The target is N-(5'-phosphoribosyl)anthranilate isomerase from Companilactobacillus.

Target sequence: MTKIKICGLMTLDDIRAVNTAKPDLAGFIFAGGRHHLELDQALKMRQALDPAIPSVGVFVNAPINEMLKTYRSGAISMIQLHGSEEEGTVTTLQKNNIPIINVFKPNQLNPDTKADYIMLDSGTGNGKPVDWTKLQITTDKPLIIAGALDINNIKQAIKTTKPTIVDLSRGVETEGIKDPQKIIDIVKLVHSI

Starting minibinder sequence: SEEEELKEMTKEFYMIYDKMMKNDFVEMKDYLEKIYKEFKKAEKDGDVDKQFEILDIFFFLDN

Structure prediction before any mutation:
Amino acid sequence: MTKIKICGLMTLDDIRAVNTAKPDLAGFIFAGGRHHLELDQALKMRQALDPAIPSVGVFVNAPINEMLKTYRSGAISMIQLHGSEEEGTVTTLQKNNIPIINVFKPNQLNPDTKADYIMLDSGTGNGKPVDWTKLQITTDKPLIIAGALDINNIKQAIKTTKPTIVDLSRGVETEGIKDPQKIIDIVKLVHSI
Amino acid sequence: SEEEELKEMTKEFYMIYDKMMKNDFVEMKDYLEKIYKEFKKAEKDGDVDKQFEILDIFFFLDN
């Protein structure tokens, strides 16, 4: 059964939708952009989030001490490295018993990463579809796929790439705001495949 | 085209900005207003490269 991560959560309304839909992972973004969370807001969201759903902190080239502080606050239980972080960062964080997702563009995959999960992010940030048939995936690690996934393409993306986890953010939004019905529908669909 | 891409991204930027600023739980109001003002200035100046730079920041990790 393919698992699903819902990323870019910003509000307690978003948490309510996630608690109803029960995705396998929830994503909190501490990097820049319109989904950026301050730690205080992330803590409020973690307190409201179903304890059974792990929260993943998403960072881009953040100092290790900042990521450790965020983890130790209890806001997150996993770290997603979405920048150009070196393997020394991955292994240092793992020594603190933190599960690590390391993110690559498909043409920049490091198959030797020590991370617990590899994510391939083929998106451009503009919501355009990607051609999943052109991805060549050469790793034995659990695979996460991301990039412009939505209700219209997720089934084919899963069939083609056979990932462990699918990751969505924009694909469950209406006019830039998380849409509870889209979240419920996509989680139900992915769990039924 | 680059011109058509900028037009589409700009339309989406304004729509999402307006929606987010109406949300009382958005703790990033000051940050979002700063981005908005910088984008409006880049538009007024005709600085296409700066417009894309700002849009790339706003839509960062919008996968």
């Amino acid at each position: 059964m393919t698992k699903i991560k819902i990323c870019g959560l910003m509000t307690l309304d978003d948490i309510r939708a996630v608690n109803t839909a029960k995705p396998d992972l929830a994503g909190f973004i501490f990097a820049g952009g319109r989904h950026h969370l301050e730690l205080d807001q992330a803590l409020k969201m973690r307190q409201a989030l179903d304890p059974a759903i792990p929260s993943v902190g998403v960072f881009v080239n953040a100092p290790i001490n900042e990521m450790l502080k965020t983890y130790r606050s209890g806001a997150i239980s996993m770290i997603q490295l979405h920048g150009s972080e070196e393997e020394g960062t991955v292994t240092t964080l793992q020594k603190n018993n933190i599960p690590i997702i390391n993110v690559f563009k498909p043409n920049q995959l490091n198959p030797d990463t020590k991370a617990d999960y590899i994510m391939l992010d083929s998106g451009t940030g503009n919501g355009k579809p990607v051609d999943w048939t052109k991805l060549q995936i050469t790793t034995d690690k659990p695979l996460i796929i991301a990039g412009a996934l939505d209700i219209n393409n997720i089934k084919q993306a899963i069939k083609t790439t056979k990932p462990t986890i699918v990751d969505l953010s924009r694909g469950v939004e209406t006019e830039g705001i998380k849409d509870p019905q889209k979240i419920i529908d996509i989680v139900k669909l992915v769990h039924s495949i | 085209s680059e011109e058509e891409e900028l037009k589409e991204m700009t339309k989406e930027f304004y729509m999402i900005y307006d929606k987010m600023m109406k949300n009382d739980f958005v703790e990033m109001k000051d940050y979002l207003e700063k981005i908005y003002k910088e984008f409006k200035k880049a538009e007024k100046d005709g600085d296409v490269d700066k417009q894309f730079e700002i849009l790339d920041i706003f839509f960062f990790l919008d996968n």

All structures and effects on binding here are computed rather than measured, and reflect how a structure prediction model judges the interface.

Problem: The starting design is the first baseline. What does the replacement F25N, in a binder loop, do to predicted binding?

Solution: The mutant ranks lower. F25 rests against target T11, whereas N25 finds no lasting partner and the binder docks differently. The aromatic ring may help seat this loop, so F25 stays.

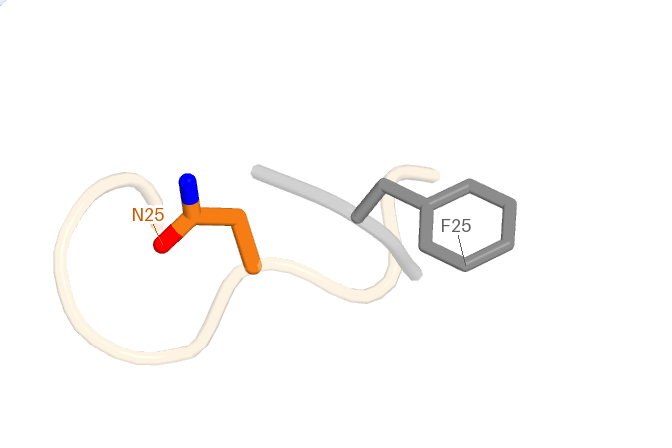
F25N with the old binder overlaid on the new pose, the old side chain gray and the new one orange; target residues, blue in these close-ups, are too distant to appear. In every panel, a dashed line is a polar contact in that particular model; the description keeps to bonds found in a majority of the models.

Problem: How does V26I, at the next position in the binder loop, compare with the baseline?

Solution: It comes out ahead in the prediction, and I26 joins the baseline. Neither valine nor isoleucine touches the target consistently, although the neighbouring F25 gains a contact with target M10. The extra carbon may adjust how the loop sits, an indirect effect at most.

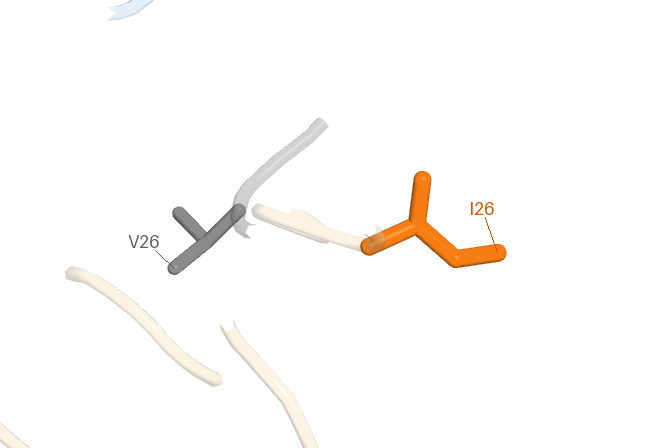
V26I, with no target residue near enough to be drawn.

Problem: What follows from E12M, in the binder's first helix?

Solution: The replacement is predicted to diminish binding and is dropped. E12 forms a salt bridge with target R170, while the uncharged methionine only grazes that arginine. Losing the charge pair is the likely cost.

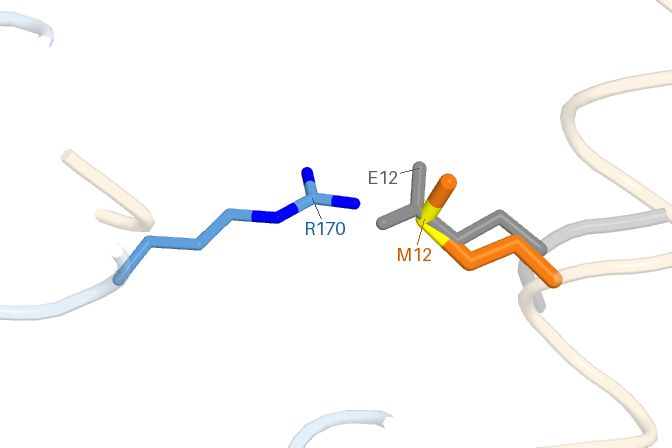
E12M beside target R170.

Problem: Further along the same helix, how does K19I fare?

Solution: This mutant is a poorer predicted binder, so K19 remains. The lysine lies against target E175 and I177 and forms a salt bridge with E175. Isoleucine touches both residues but has no charge, which suggests that filling the space is not enough.

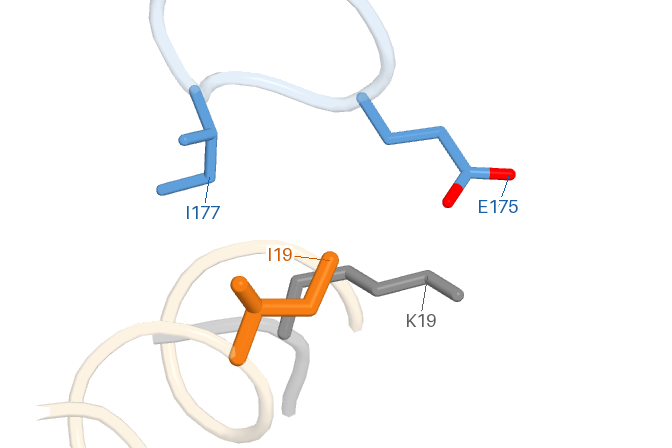
K19I with target E175 and I177.

Problem: What happens when binder E12 is shortened by the replacement E12D?

Solution: The mutant ranks about level with the baseline, which keeps E12. Aspartate preserves the salt bridge with target R170. Elsewhere, binder Y31 gains a hydrogen bond to the backbone of target G33 and binder L32 meets target R34, while binder F25 leaves target M10. Taken with E12M, this suggests that negative charge matters more than length here.

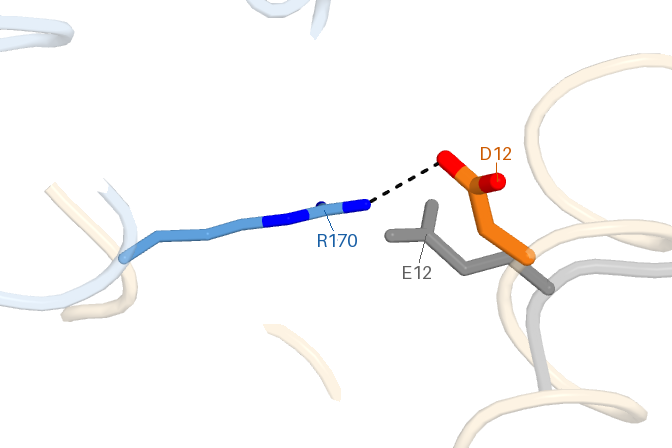
E12D beside target R170.

Problem: In the binder's second helix, what is the effect of Y31E?

Solution: The mutant falls far behind in the prediction and is discarded. Y31 lies against target H36, but with glutamate the binder cannot be placed reliably, so no new contacts can be read. The missing ring, the added charge or both could be responsible.

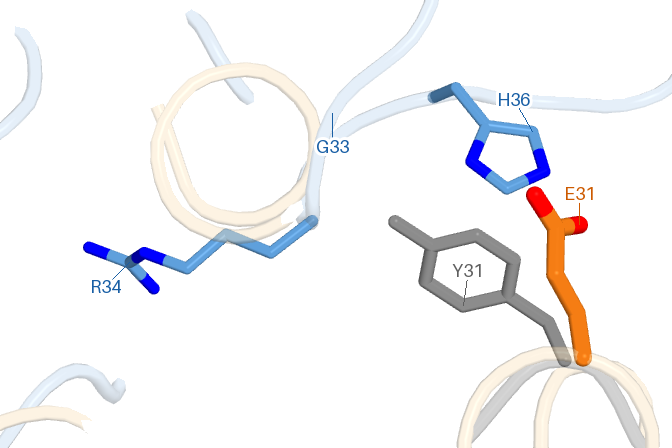
Y31E overlaid on the baseline pose, with target G33, R34 and H36.

Problem: Near the binder's C-terminus, how does L61I compare?

Solution: It is predicted to bind more weakly, and L61 is retained. Leucine nestles against target I29, V60 and H82; isoleucine keeps I29 and H82 but trades V60 for V58. Binder D62 also loses its hydrogen bond to target H35, and binder F25 and M28 give up target M10 and H36 for D13 and E38. Binder N23 newly meets target I177. Branching closer to the backbone may shift the tail, and the rest of the binder with it.

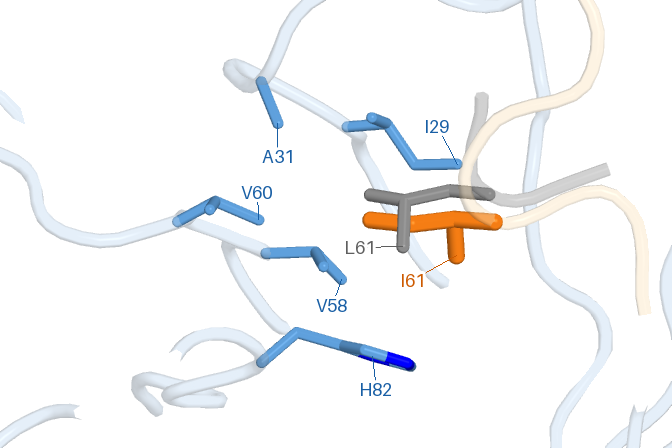
L61I among target I29, A31, V58, V60 and H82.

Problem: What does I16A do in the binder's first helix?

Solution: The mutant ranks much lower, so I16 stays. Isoleucine sits against target R34 and G176, and with alanine the docking becomes too uncertain to interpret. A methyl group is probably too small to supply the same nonpolar support.

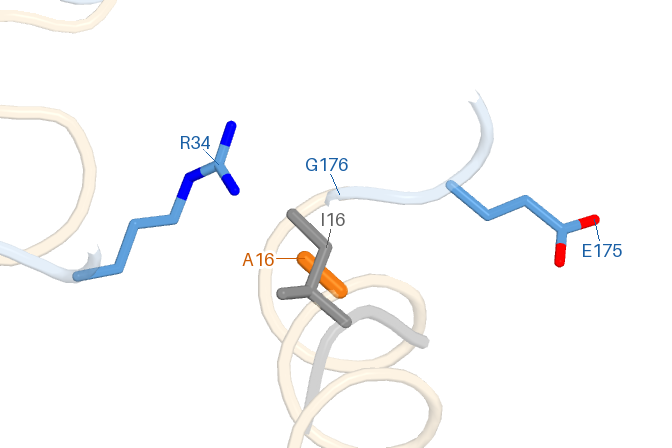
I16A with target R34, E175 and G176.

Problem: How does the binder fare with Y31Q?

Solution: It is a far poorer predicted binder and is set aside. In place of the tyrosine's contact with target H36, there is no dependable model of the complex. Glutamine is neutral yet fares like glutamate, which points to loss of the aromatic side chain as the shared cause.

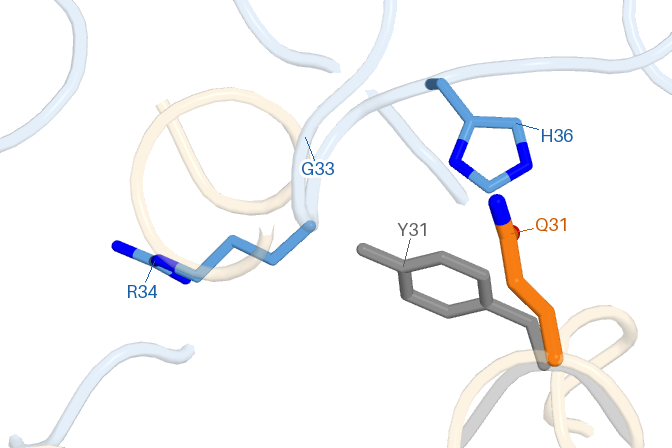
Y31Q overlaid on the baseline pose, with target G33, R34 and H36.

Problem: In the binder's tail, what follows from D62Y?

Solution: The replacement is predicted to diminish binding sharply and is not kept. D62 forms salt bridges with target R34 and R170 and a hydrogen bond with H35, despite the like charge of target E173 nearby. Tyrosine yields no trustworthy docking. It removes the charge and adds bulk, and either could disrupt this polar cluster.

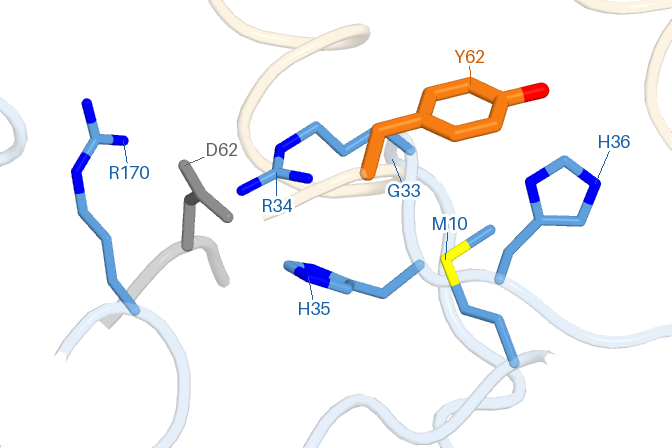
D62Y overlaid on the baseline pose, with target M10, G33, R34, H35, H36 and R170.

Problem: How does K19Y, in the binder's first helix, compare with the baseline?

Solution: It comes out behind in the prediction, leaving K19 in place. Tyrosine still touches target I177 but loses both the contact and the salt bridge with E175. As with K19I, the missing positive charge is the simplest explanation.

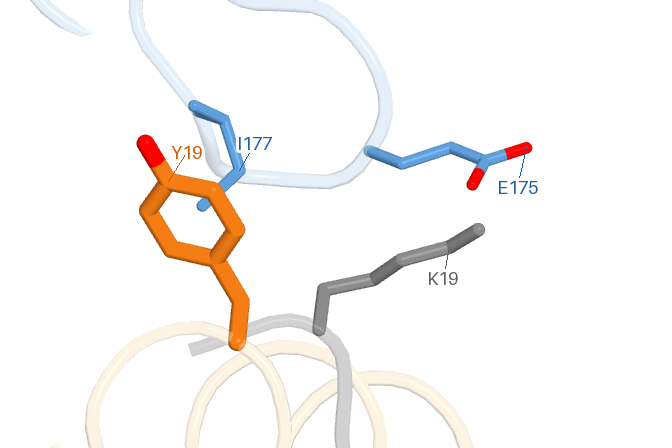
K19Y with target E175 and I177.

Problem: What is the effect of D62M in the binder's tail?

Solution: This mutant is predicted to bind far more weakly, and D62 stays. Methionine cannot reproduce the aspartate's polar links to target R34, H35 and R170, and the binder's position is left unresolved. Since a flexible chain fares like a rigid ring, the site seems to need a compact acid, although neither mutant separates size from charge.

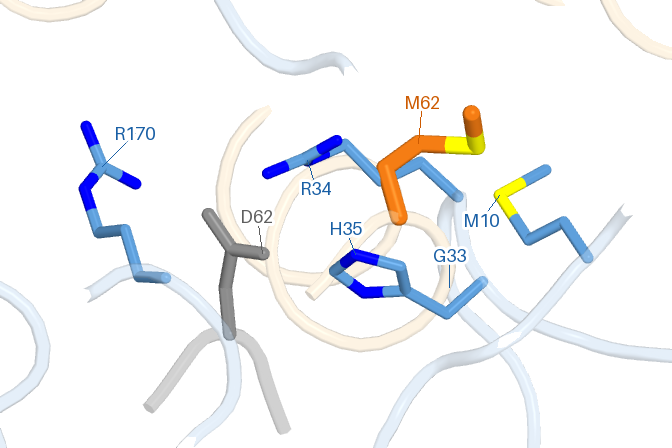
D62M overlaid on the baseline pose, with target M10, G33, R34, H35 and R170.

Problem: Back in the loop after the binder's first helix, what does E27P do?

Solution: It is predicted to boost binding, and P27 enters the baseline alongside I26. E27 touches target Q41 and forms a salt bridge with K44; proline gives up that bridge, keeps Q41 and reaches M10. Binder I26 takes over from F25 against target M10, binder M28 meets target E38, and binder Y31 hydrogen bonds to the backbone of target G33. Proline restricts the backbone, so it may hold the loop in a shape whose fit outweighs the lost charge pair.

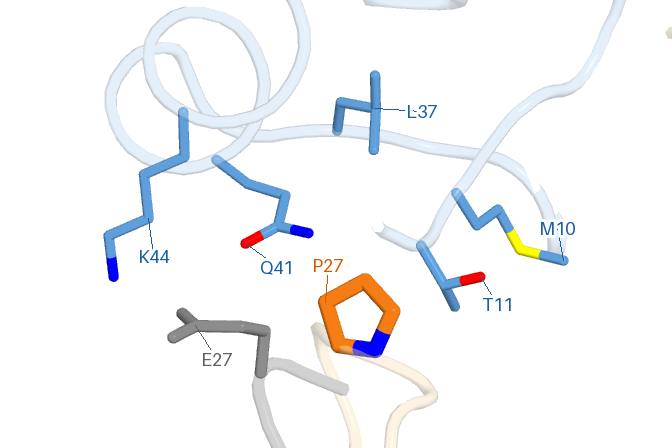
E27P with target M10, T11, L37, Q41 and K44.

Problem: One position along the binder loop, how does M28N fare?

Solution: The mutant is a better predicted binder, and N28 is carried forward. Methionine leans on target H36 and E38, whereas asparagine hydrogen bonds to the backbone of R34 and H36. Binder Y31 also settles against target G33 and H36, though binder F60 loses target A31. A short amide appears to suit the available backbone groups of this target loop better than a nonpolar chain does.

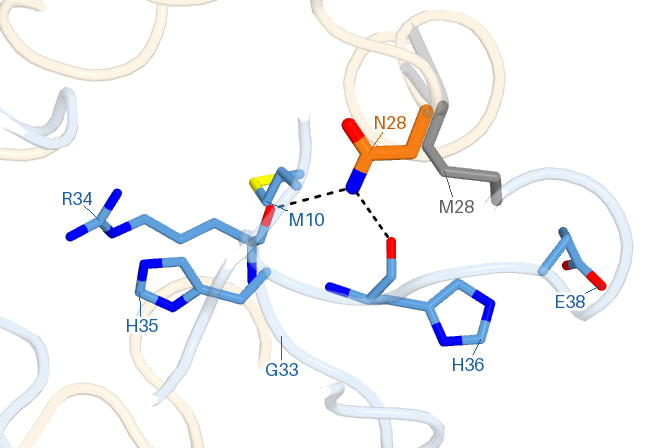
M28N with target M10, G33, R34, H35, H36 and E38.

Problem: What follows from M20Y, in the binder's first helix?

Solution: Predicted binding is essentially unchanged, and the baseline keeps M20. Methionine touches target M10, R34 and I177. Tyrosine keeps M10 and I177, adds G176, and hydrogen bonds to R34 and the G176 backbone, while binder L61 gains target V60. The added contacts bring no clear advantage, perhaps because burying a hydroxyl costs about as much as its bonds return.

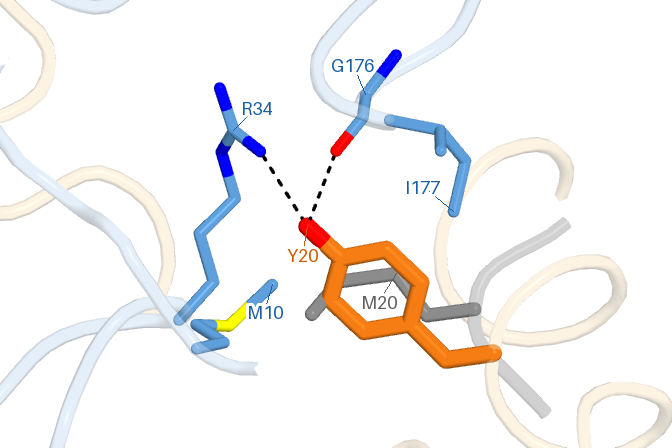
M20Y with target M10, R34, G176 and I177.

Problem: With I26, P27 and N28 in the binder loop, what does F25N do?

Solution: The mutant ranks about the same as the baseline, so F25 is retained. Asparagine now keeps the contact with target T11 and adds a hydrogen bond to target D13. The same replacement ranks lower in the starting design, so the remodelled loop may depend less on the ring. Which of the neighbouring replacements allows this is not established.

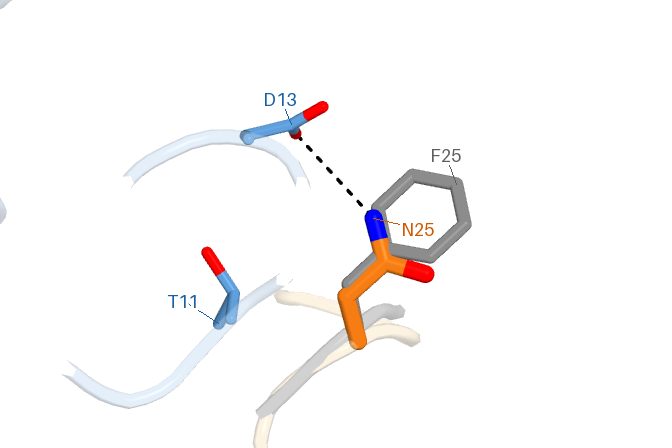
F25N with target T11 and D13.

The best design overall carries V26I, E27P and M28N. It ranks far higher than the start, and its interface is predicted with confidence.

Its sequence is: SEEEELKEMTKEFYMIYDKMMKNDFIPNKDYLEKIYKEFKKAEKDGDVDKQFEILDIFFFLDN

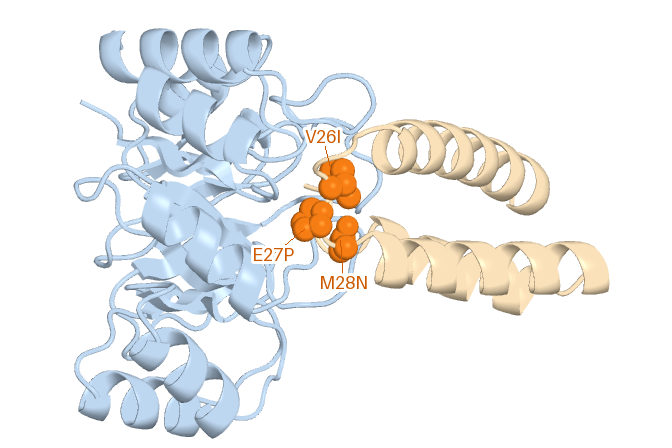
The whole final complex, with the target pale blue, the binder pale orange and side chains that differ from the start as orange spheres.

For this target, the predictions favor complementary charges at specific sites: binder D62 between target R34 and R170, glutamate or aspartate at binder position 12 facing R170, and binder K19 facing target E175. Every uncharged replacement tried at these positions lowers predicted binding, most severely at 62.

They also favor well-fitted nonpolar and aromatic side chains: binder I16 against target R34 and G176, binder Y31 against target G33 and H36, and binder L61 against target I29 and H82. Shrinking I16 to alanine, exchanging Y31 for glutamate or glutamine, and swapping L61 for isoleucine are best avoided. Binder F58, F60 and N63 also line the modelled interface, with F58 and N63 making backbone hydrogen bonds, but these positions are untested.

The predicted gains all come from one binder loop, where I26 and P27 lie against target M10 and N28 bonds to the backbone of target R34 and H36. With that loop in place, the predictions accept methionine or tyrosine at binder position 20, and phenylalanine or asparagine at 25.